Substitutions in an antibody Fv against ribosomal protein uS9

The target was small ribosomal subunit protein uS9: MANTQYAGTGRRKVSVARVRLTPGSGKITINNRSFEEYIPAANLRAVVIQPFAVTSTDGTYDVNVNVVGGGFAGQAGATRHGIARALLQVDPDFRPALKSAGLLTRDSRMVERKKPGLKKARRASQFSKR

The starting Fv, with its heavy chain (HC) and light chain (LC) each numbered sequentially: VH: QITLKESGPTLVKPTQTLTLTCTFSGFSLDTDIVQLSWIRQPPGKALEWLASILADDLLGNNPSLKSRLTVTKDTSKNQVVLTMTNMDPVDTATYYCARNGALEPGILAFDIWGQGTLVTVSS VL: DIQMTQSPSSLSTSVGDRVTITCRASQDIKNVLAWYQQKPGKAPKLLIYAASKLQSGVASRFSGSGSGTDFTFTISSLQPEDVATYFCQQEYSFPLTFGQGTKLEIK

This is the structural model for those sequences.
């Protein structure tokens, strides 16, 4: 019986998200509510799942999140950060991709902003049913 | 003060590539969870969403135009650039840059718009 | 794609009248719907978001209601400056889609 669980804590402003990944089908639950119920806007759901797109792991893990504090934008950022940190426990080789996308910092302002060759393929997984 | 301004050519010949720049101020795509979008409106017709970008990521694009669109940004210049290939007279429209701020629960709309720029595609 | 259908397509009424415009989504979009005002030659202006929340700086005569697939936009007492085209927009699912608009005129 599989008992693997990967954990990560994410932070953004005053928001703190405790993320747990388990092998699964991509189901996301936040504070005991479905992903679409907790975050109704498609553009914000895309923010939360960026770490999966960057590592090409969409649909591989079920996600359980407990998030507190702050407003909705801070909570989405904290959740994204927690997922990225949990993915490092899945495979440390994800670090270069996650770091280059700026997903491992608490504050997204720390991201490298020069994109002399921003690859469209690296961004092609946004919203494409992942 | 948050502002968005579209700039670029107003007349394009069929088959040419259109490049439009949205210059913004008063917020940061790098440090805020907001998005910029390109939206167009043919004369007398409904608005049509083209694409959205958050930070470096293309969040999505209109599937009917997917192969023709590229959206990039340069945060050091506070600019987002739309490139649209193989222009056709049906692409004649006012092109808008708009911001969707996700700064609090329930903000689900484009709260800041540029003034728009009319692009005419004709011989 | 989620289609947004507005009714009526145009409306002519008198100052002081109550105006009602409807928007129907082809699928459940929860409350993820906005209403915009657009005057000729101008960019759209956000009036209502999340189906019923009034945007900052917008007059209180404007309101919105509904959820799921059926939404209503209301001007409680029409003013001369309200002559414009009004349209709804959903942001629940990509591609983001707009209604065709309702042109409002004064008799």

Structures and outcomes alike were computed rather than measured, so every statement about binding is a prediction drawn from a modeled interface.

Step 1, HC T31L in CDR-H1, left predicted affinity about the same. HC Thr31 had rested against target Arg109 and hydrogen-bonded through its backbone to target Arg12. Leucine kept the backbone bond but lost the packing, while the pose shifted and HC Leu108 met target Leu44. The gain may have balanced the loss. The starting design remained the incumbent, the best design so far and the basis for the next substitution.

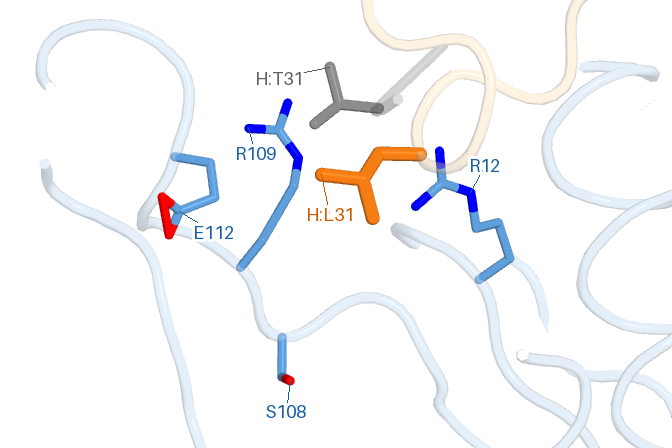
HC T31L is shown near target Arg12, Ser108, Arg109 and Glu112, with the old side chain gray, the new one orange and target residues blue. Only one of the repeated predictions is pictured each time, with dashes for its possible hydrogen bonds; the discussion ignores those that don't recur across predictions.

In step 2, HC N100S in CDR-H3 was disfavored by the calculation and set aside. HC Asn100 had only grazed target Asn43, and the serine variant could not be placed reliably on the target. The shorter side chain may have left this space underfilled, though there were no new contacts to confirm that.

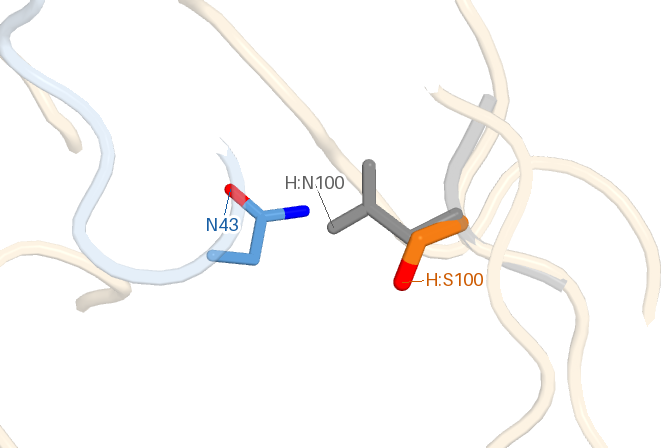
HC N100S is overlaid on the earlier pose beside target Asn43.

Step 3, LC F94L in CDR-L3, was predicted to bind more tightly and became the incumbent. LC Phe94 had lain against target Ala42 and Asn43, whereas leucine touched only Ala42. In the shifted pose, HC Ser52 gained a hydrogen bond to target Asn43 as LC Glu91 lost one, HC Leu108 reached target Leu44, and HC Pro105 left target Phe72. Removing the bulky ring plausibly let the Fv settle differently around Asn43 while keeping a nonpolar partner for Ala42.

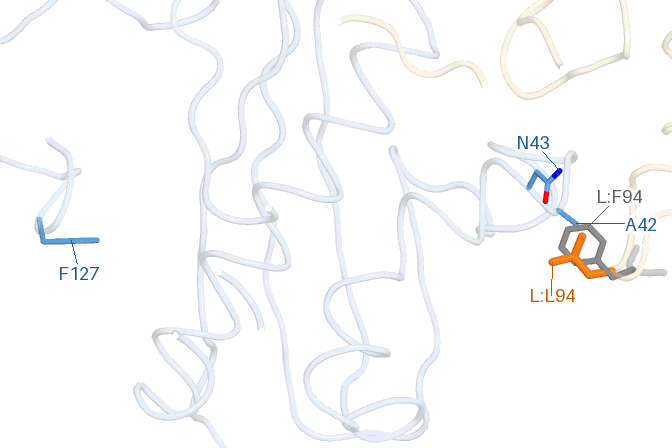
LC F94L is shown with target Ala42, Asn43 and Phe127.

With HC G106A in CDR-H3, step 4, predicted affinity decreased sharply. HC Gly106 had formed a backbone-to-backbone hydrogen bond with target Ala41, and the alanine variant had no dependable pose. Glycine allows close approach and backbone angles that other residues resist, so even a methyl group may have disrupted this arrangement. Glycine stayed.

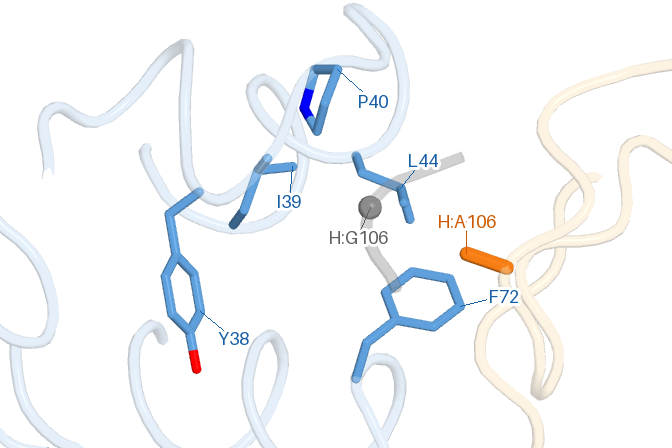
HC G106A is overlaid on the earlier pose among target Tyr38, Ile39, Pro40, Leu44 and Phe72.

Step 5 combined HC Q35G + LC L94I, in CDR-H1 and CDR-L3, with essentially no change in predicted affinity. HC Gln35 had nestled against target Asn43 and hydrogen-bonded to its side chain and backbone, while glycine made no lasting contact. LC Ile94 covered target Ala42 as leucine had. Elsewhere, HC Leu58 met target Val47, HC Pro105 returned to target Phe72, and LC Tyr92 reached target Glu36. This packing may have offset the lost bonds, but the effects of the two substitutions could not be separated. Neither was carried forward.

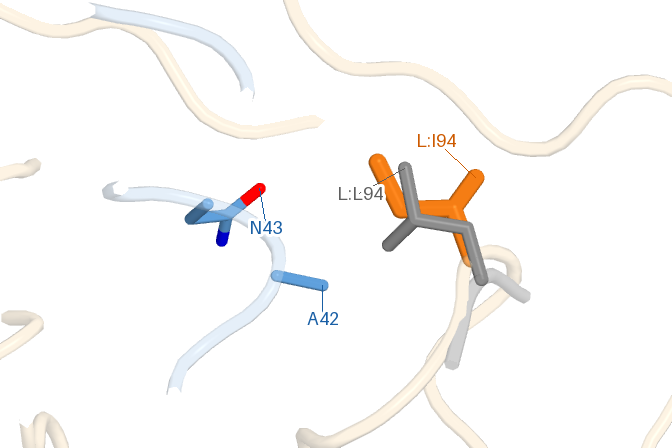
LC L94I is shown beside target Ala42 and Asn43.

The variant in step 6, LC L96D in CDR-L3, was predicted to bind more weakly and was dropped. LC Leu96 had made only glancing contact with target Asn43, and the aspartate variant gave no trustworthy pose. This position commonly lies where the two antibody chains meet, so the cost may have come from burying a charge in a nonpolar setting.

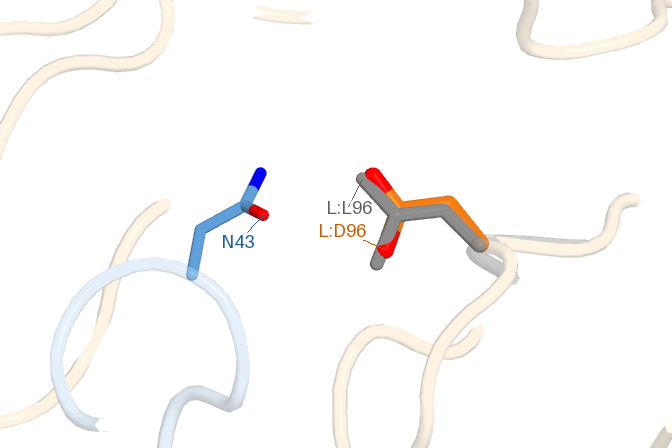
LC L96D is superimposed on the earlier pose near target Asn43.

Step 7, LC V32E in CDR-L1, was strongly disfavored by the calculation. LC Val32 had sat against target Pro40, and with glutamate the placement of the Fv became uncertain. A proline ring offers a nonpolar surface and no hydrogen-bond donor, which probably suited compact valine far better than a long, charged side chain. The incumbent stood.

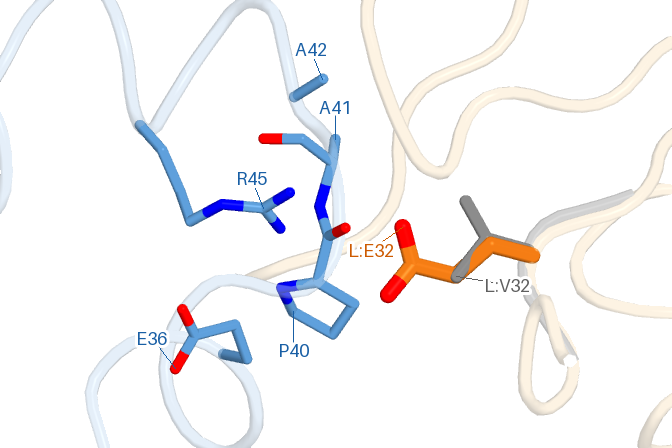
LC V32E is overlaid on the earlier pose with target Glu36, Pro40, Ala41, Ala42 and Arg45.

In step 8, HC G60L in CDR-H2 increased predicted affinity. HC Gly60 had made no consistent contact, but leucine reached Asn43 and Ala46, about one turn apart on a target helix. As the pose adjusted, HC Leu58 met target Ala46, HC Pro105 met target Phe72, and LC Tyr92 met target Glu36. HC Thr31 lost its bond to target Arg12, and HC Ile33 left target Val47. Better coverage of the helix apparently outweighed these losses. The new incumbent carried LC F94L + HC G60L.

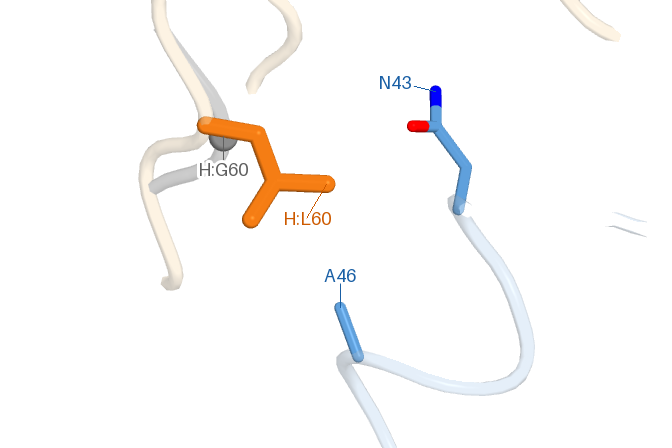
HC G60L is shown with target Asn43 and Ala46.

Step 9, LC E91V in CDR-L3, decreased predicted affinity and was not kept. Both residues formed the same backbone hydrogen bond with target Ala42. The pose moved, however, bringing HC Asp56 against target Arg80 and breaking the bond between HC Ser52 and target Asn43. Valine is nonpolar and branches close to the backbone, and either property may have disturbed the polar network around Asn43.

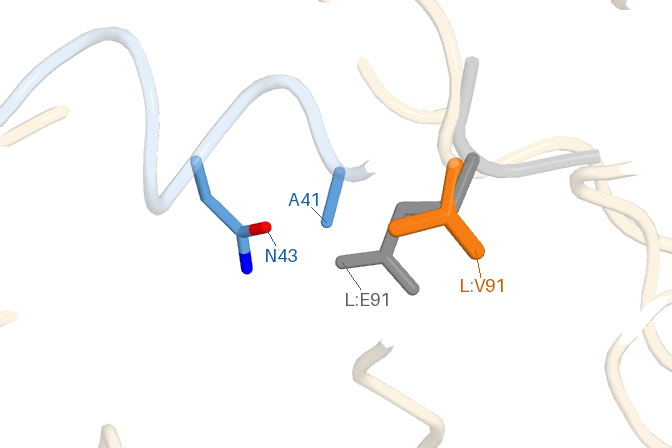
LC E91V is shown near target Ala41 and Asn43.

The calculation was indifferent to step 10, LC S93M in CDR-L3. Serine and methionine both merely brushed target Ala42, although a shift in pose brought HC Demonstrably little else than a contact between HC Asp30 and target Arg109. The longer side chain seemed to find no additional surface to cover, and serine was retained.

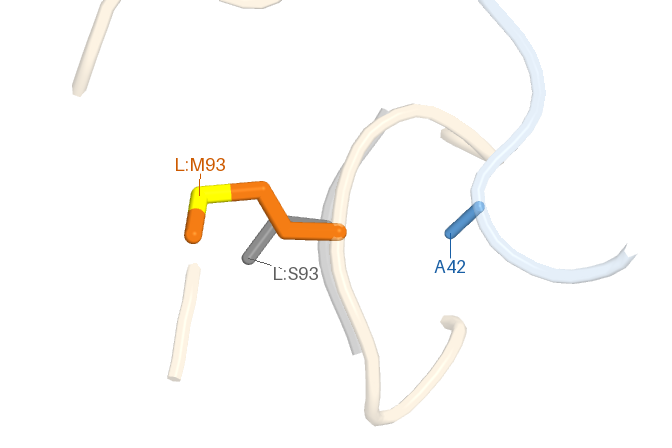
LC S93M is shown beside target Ala42.

Step 11, HC G106D, was predicted to bind much more weakly and was rejected. The backbone bond from HC Gly106 to target Ala41 disappeared, aspartate found no stable partner, and neighboring HC Ile107 came away from target Pro40 as the pose changed. Since alanine had also fared badly, the likely problem was having a side chain here at all, whatever its charge.

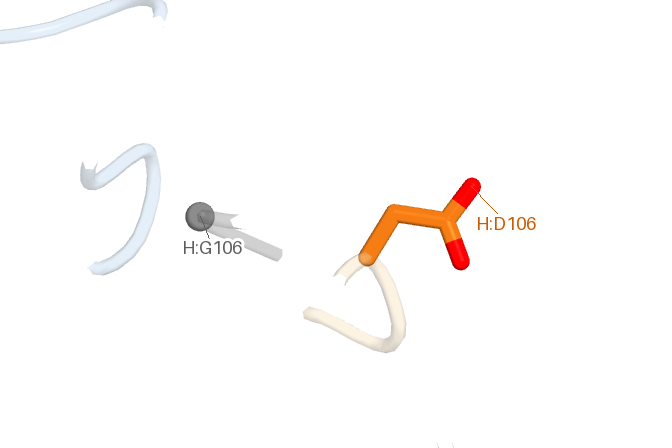
HC G106D is shown with the old binder overlaid on the new pose and no target residue near enough to draw.

In step 12, HC L58E in CDR-H2 was disfavored by the calculation. HC Leu58 had packed against target Ala46 and Gln50. In a shifted pose, glutamate kept the Gln50 contact and formed a salt bridge with target Arg80, but gave up Ala46. Charged groups must shed water to pair, and this bridge probably did not repay both that cost and the lost nonpolar contact. Leucine stayed.

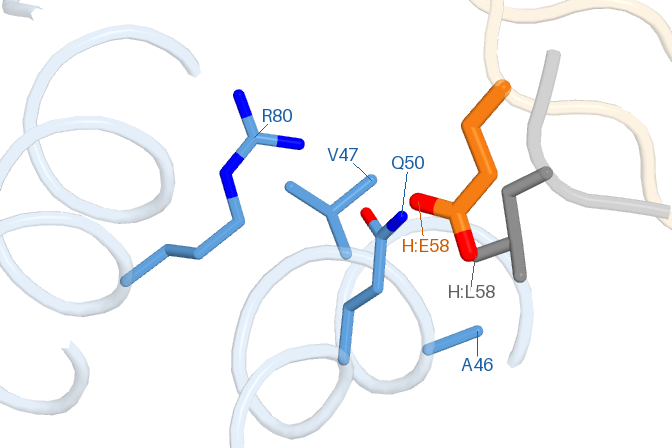
HC L58E is shown with target Ala46, Val47, Gln50 and Arg80.

Step 13, HC L108V in CDR-H3, made little difference to predicted affinity. HC Leu108 had spanned target Ala41 and Leu44, while the shorter valine reached only Leu44. New packing of HC Asp32 against target Ala73 and HC Ile33 against target Phe72 may have compensated. The incumbent was unchanged.

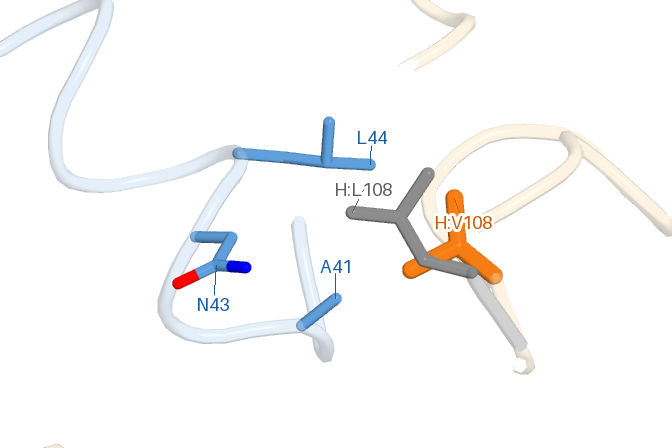
HC L108V is shown with target Ala41, Asn43 and Leu44.

LC E91N, step 14, was predicted to bind about as tightly as the incumbent and did not replace it. The backbone bond to target Ala42 persisted, while a shift cost HC Gln35 its bond to the backbone of target Asn43 and HC Leu58 its contact with target Ala46. The contacts did not explain why these losses were tolerated. Taken with the valine result, the outcome suggested that position 91 did not need a charge but preferred a polar residue without branching near the backbone.

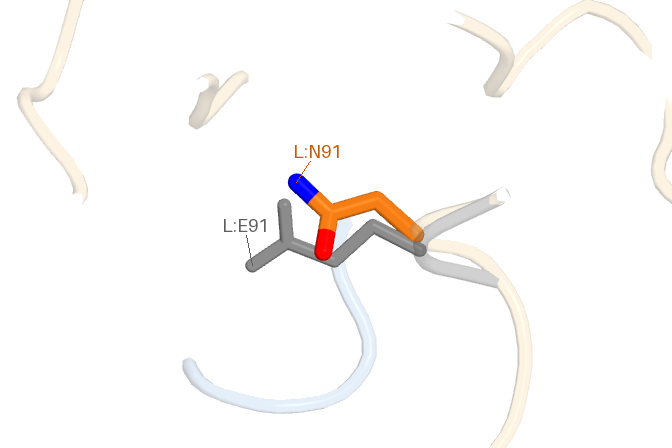
LC E91N is shown with the old binder overlaid on the new pose and no target residue within drawing range.

Step 15 paired HC I33G + HC N100Y, in CDR-H1 and CDR-H3, and was favored by the calculation, so both were kept. HC Ile33 had pressed against target Ala73, which glycine scarcely reached. HC Tyr100 packed against target Asn43, where asparagine had made only light contact. The pose shifted, and again HC Gln35 lost its bond to the target Asn43 backbone and HC Leu58 left target Ala46. An aromatic ring filling space beside Asn43 would fit the poor result with serine, but neither substitution was tested alone, so the gain belonged to the pair.

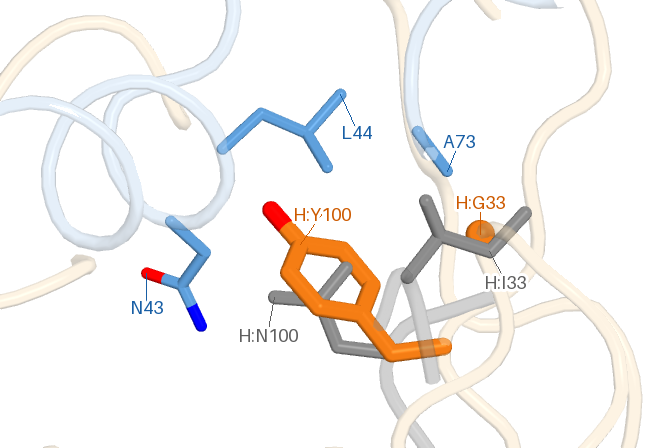
HC I33G + HC N100Y is shown with target Asn43, Leu44 and Ala73.

The best design of the series thus carried HC I33G + HC G60L + HC N100Y + LC F94L. It was predicted to bind far more tightly than the start, and its interface was modeled with moderate confidence.

Its sequence was: VH: QITLKESGPTLVKPTQTLTLTCTFSGFSLDTDGVQLSWIRQPPGKALEWLASILADDLLLNNPSLKSRLTVTKDTSKNQVVLTMTNMDPVDTATYYCARYGALEPGILAFDIWGQGTLVTVSS VL: DIQMTQSPSSLSTSVGDRVTITCRASQDIKNVLAWYQQKPGKAPKLLIYAASKLQSGVASRFSGSGSGTDFTFTISSLQPEDVATYFCQQEYSLPLTFGQGTKLEIK

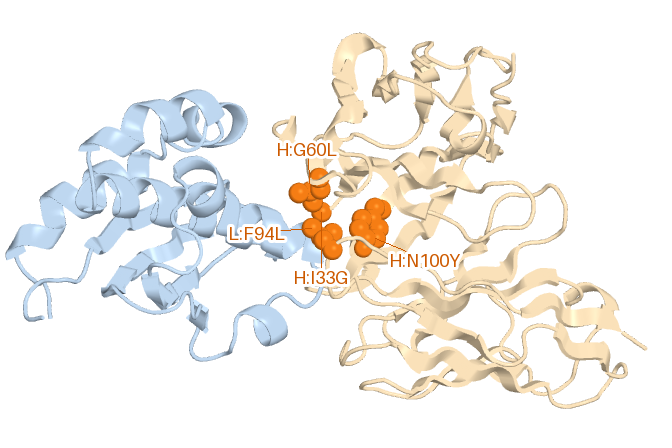
The whole final complex is shown with the target pale blue, the binder pale orange and the side chains that differ from the start as orange spheres.

Overall, the predictions favored a binder that fitted closely around the target from Pro40 to Gln50. Target Asn43 was the center, with polar HC Gln35 and Ser52 supplying hydrogen bonds and larger HC Leu60 and Tyr100 supplying packing, although Gln35 was dispensable in one paired substitution. Nonpolar side chains covered the surroundings: LC Val32 and HC Ile107 on target Pro40, LC Leu94 on target Ala42, HC Leu108 on target Ala41 and Leu44, HC Leu58 on target Val47 and Gln50, and HC Pro105 on target Phe72. The backbones of HC Gly106 and LC Glu91 held target Ala41 and Ala42. Acidic HC Asp30, Asp32 and Asp56 paired with target Arg109, Lys13 and Arg80, respectively, though no step tested their value.

The calculations preferred glycine at HC 106, leucine at HC 58 and 60, a medium aliphatic residue over phenylalanine at LC 94, and a polar residue over valine at LC 91. They argued against shrinking HC 100 to serine, adding a side chain at HC 106, or putting an acidic residue in place of the nonpolar ones at LC 32, LC 96 and HC 58, even where a salt bridge could form.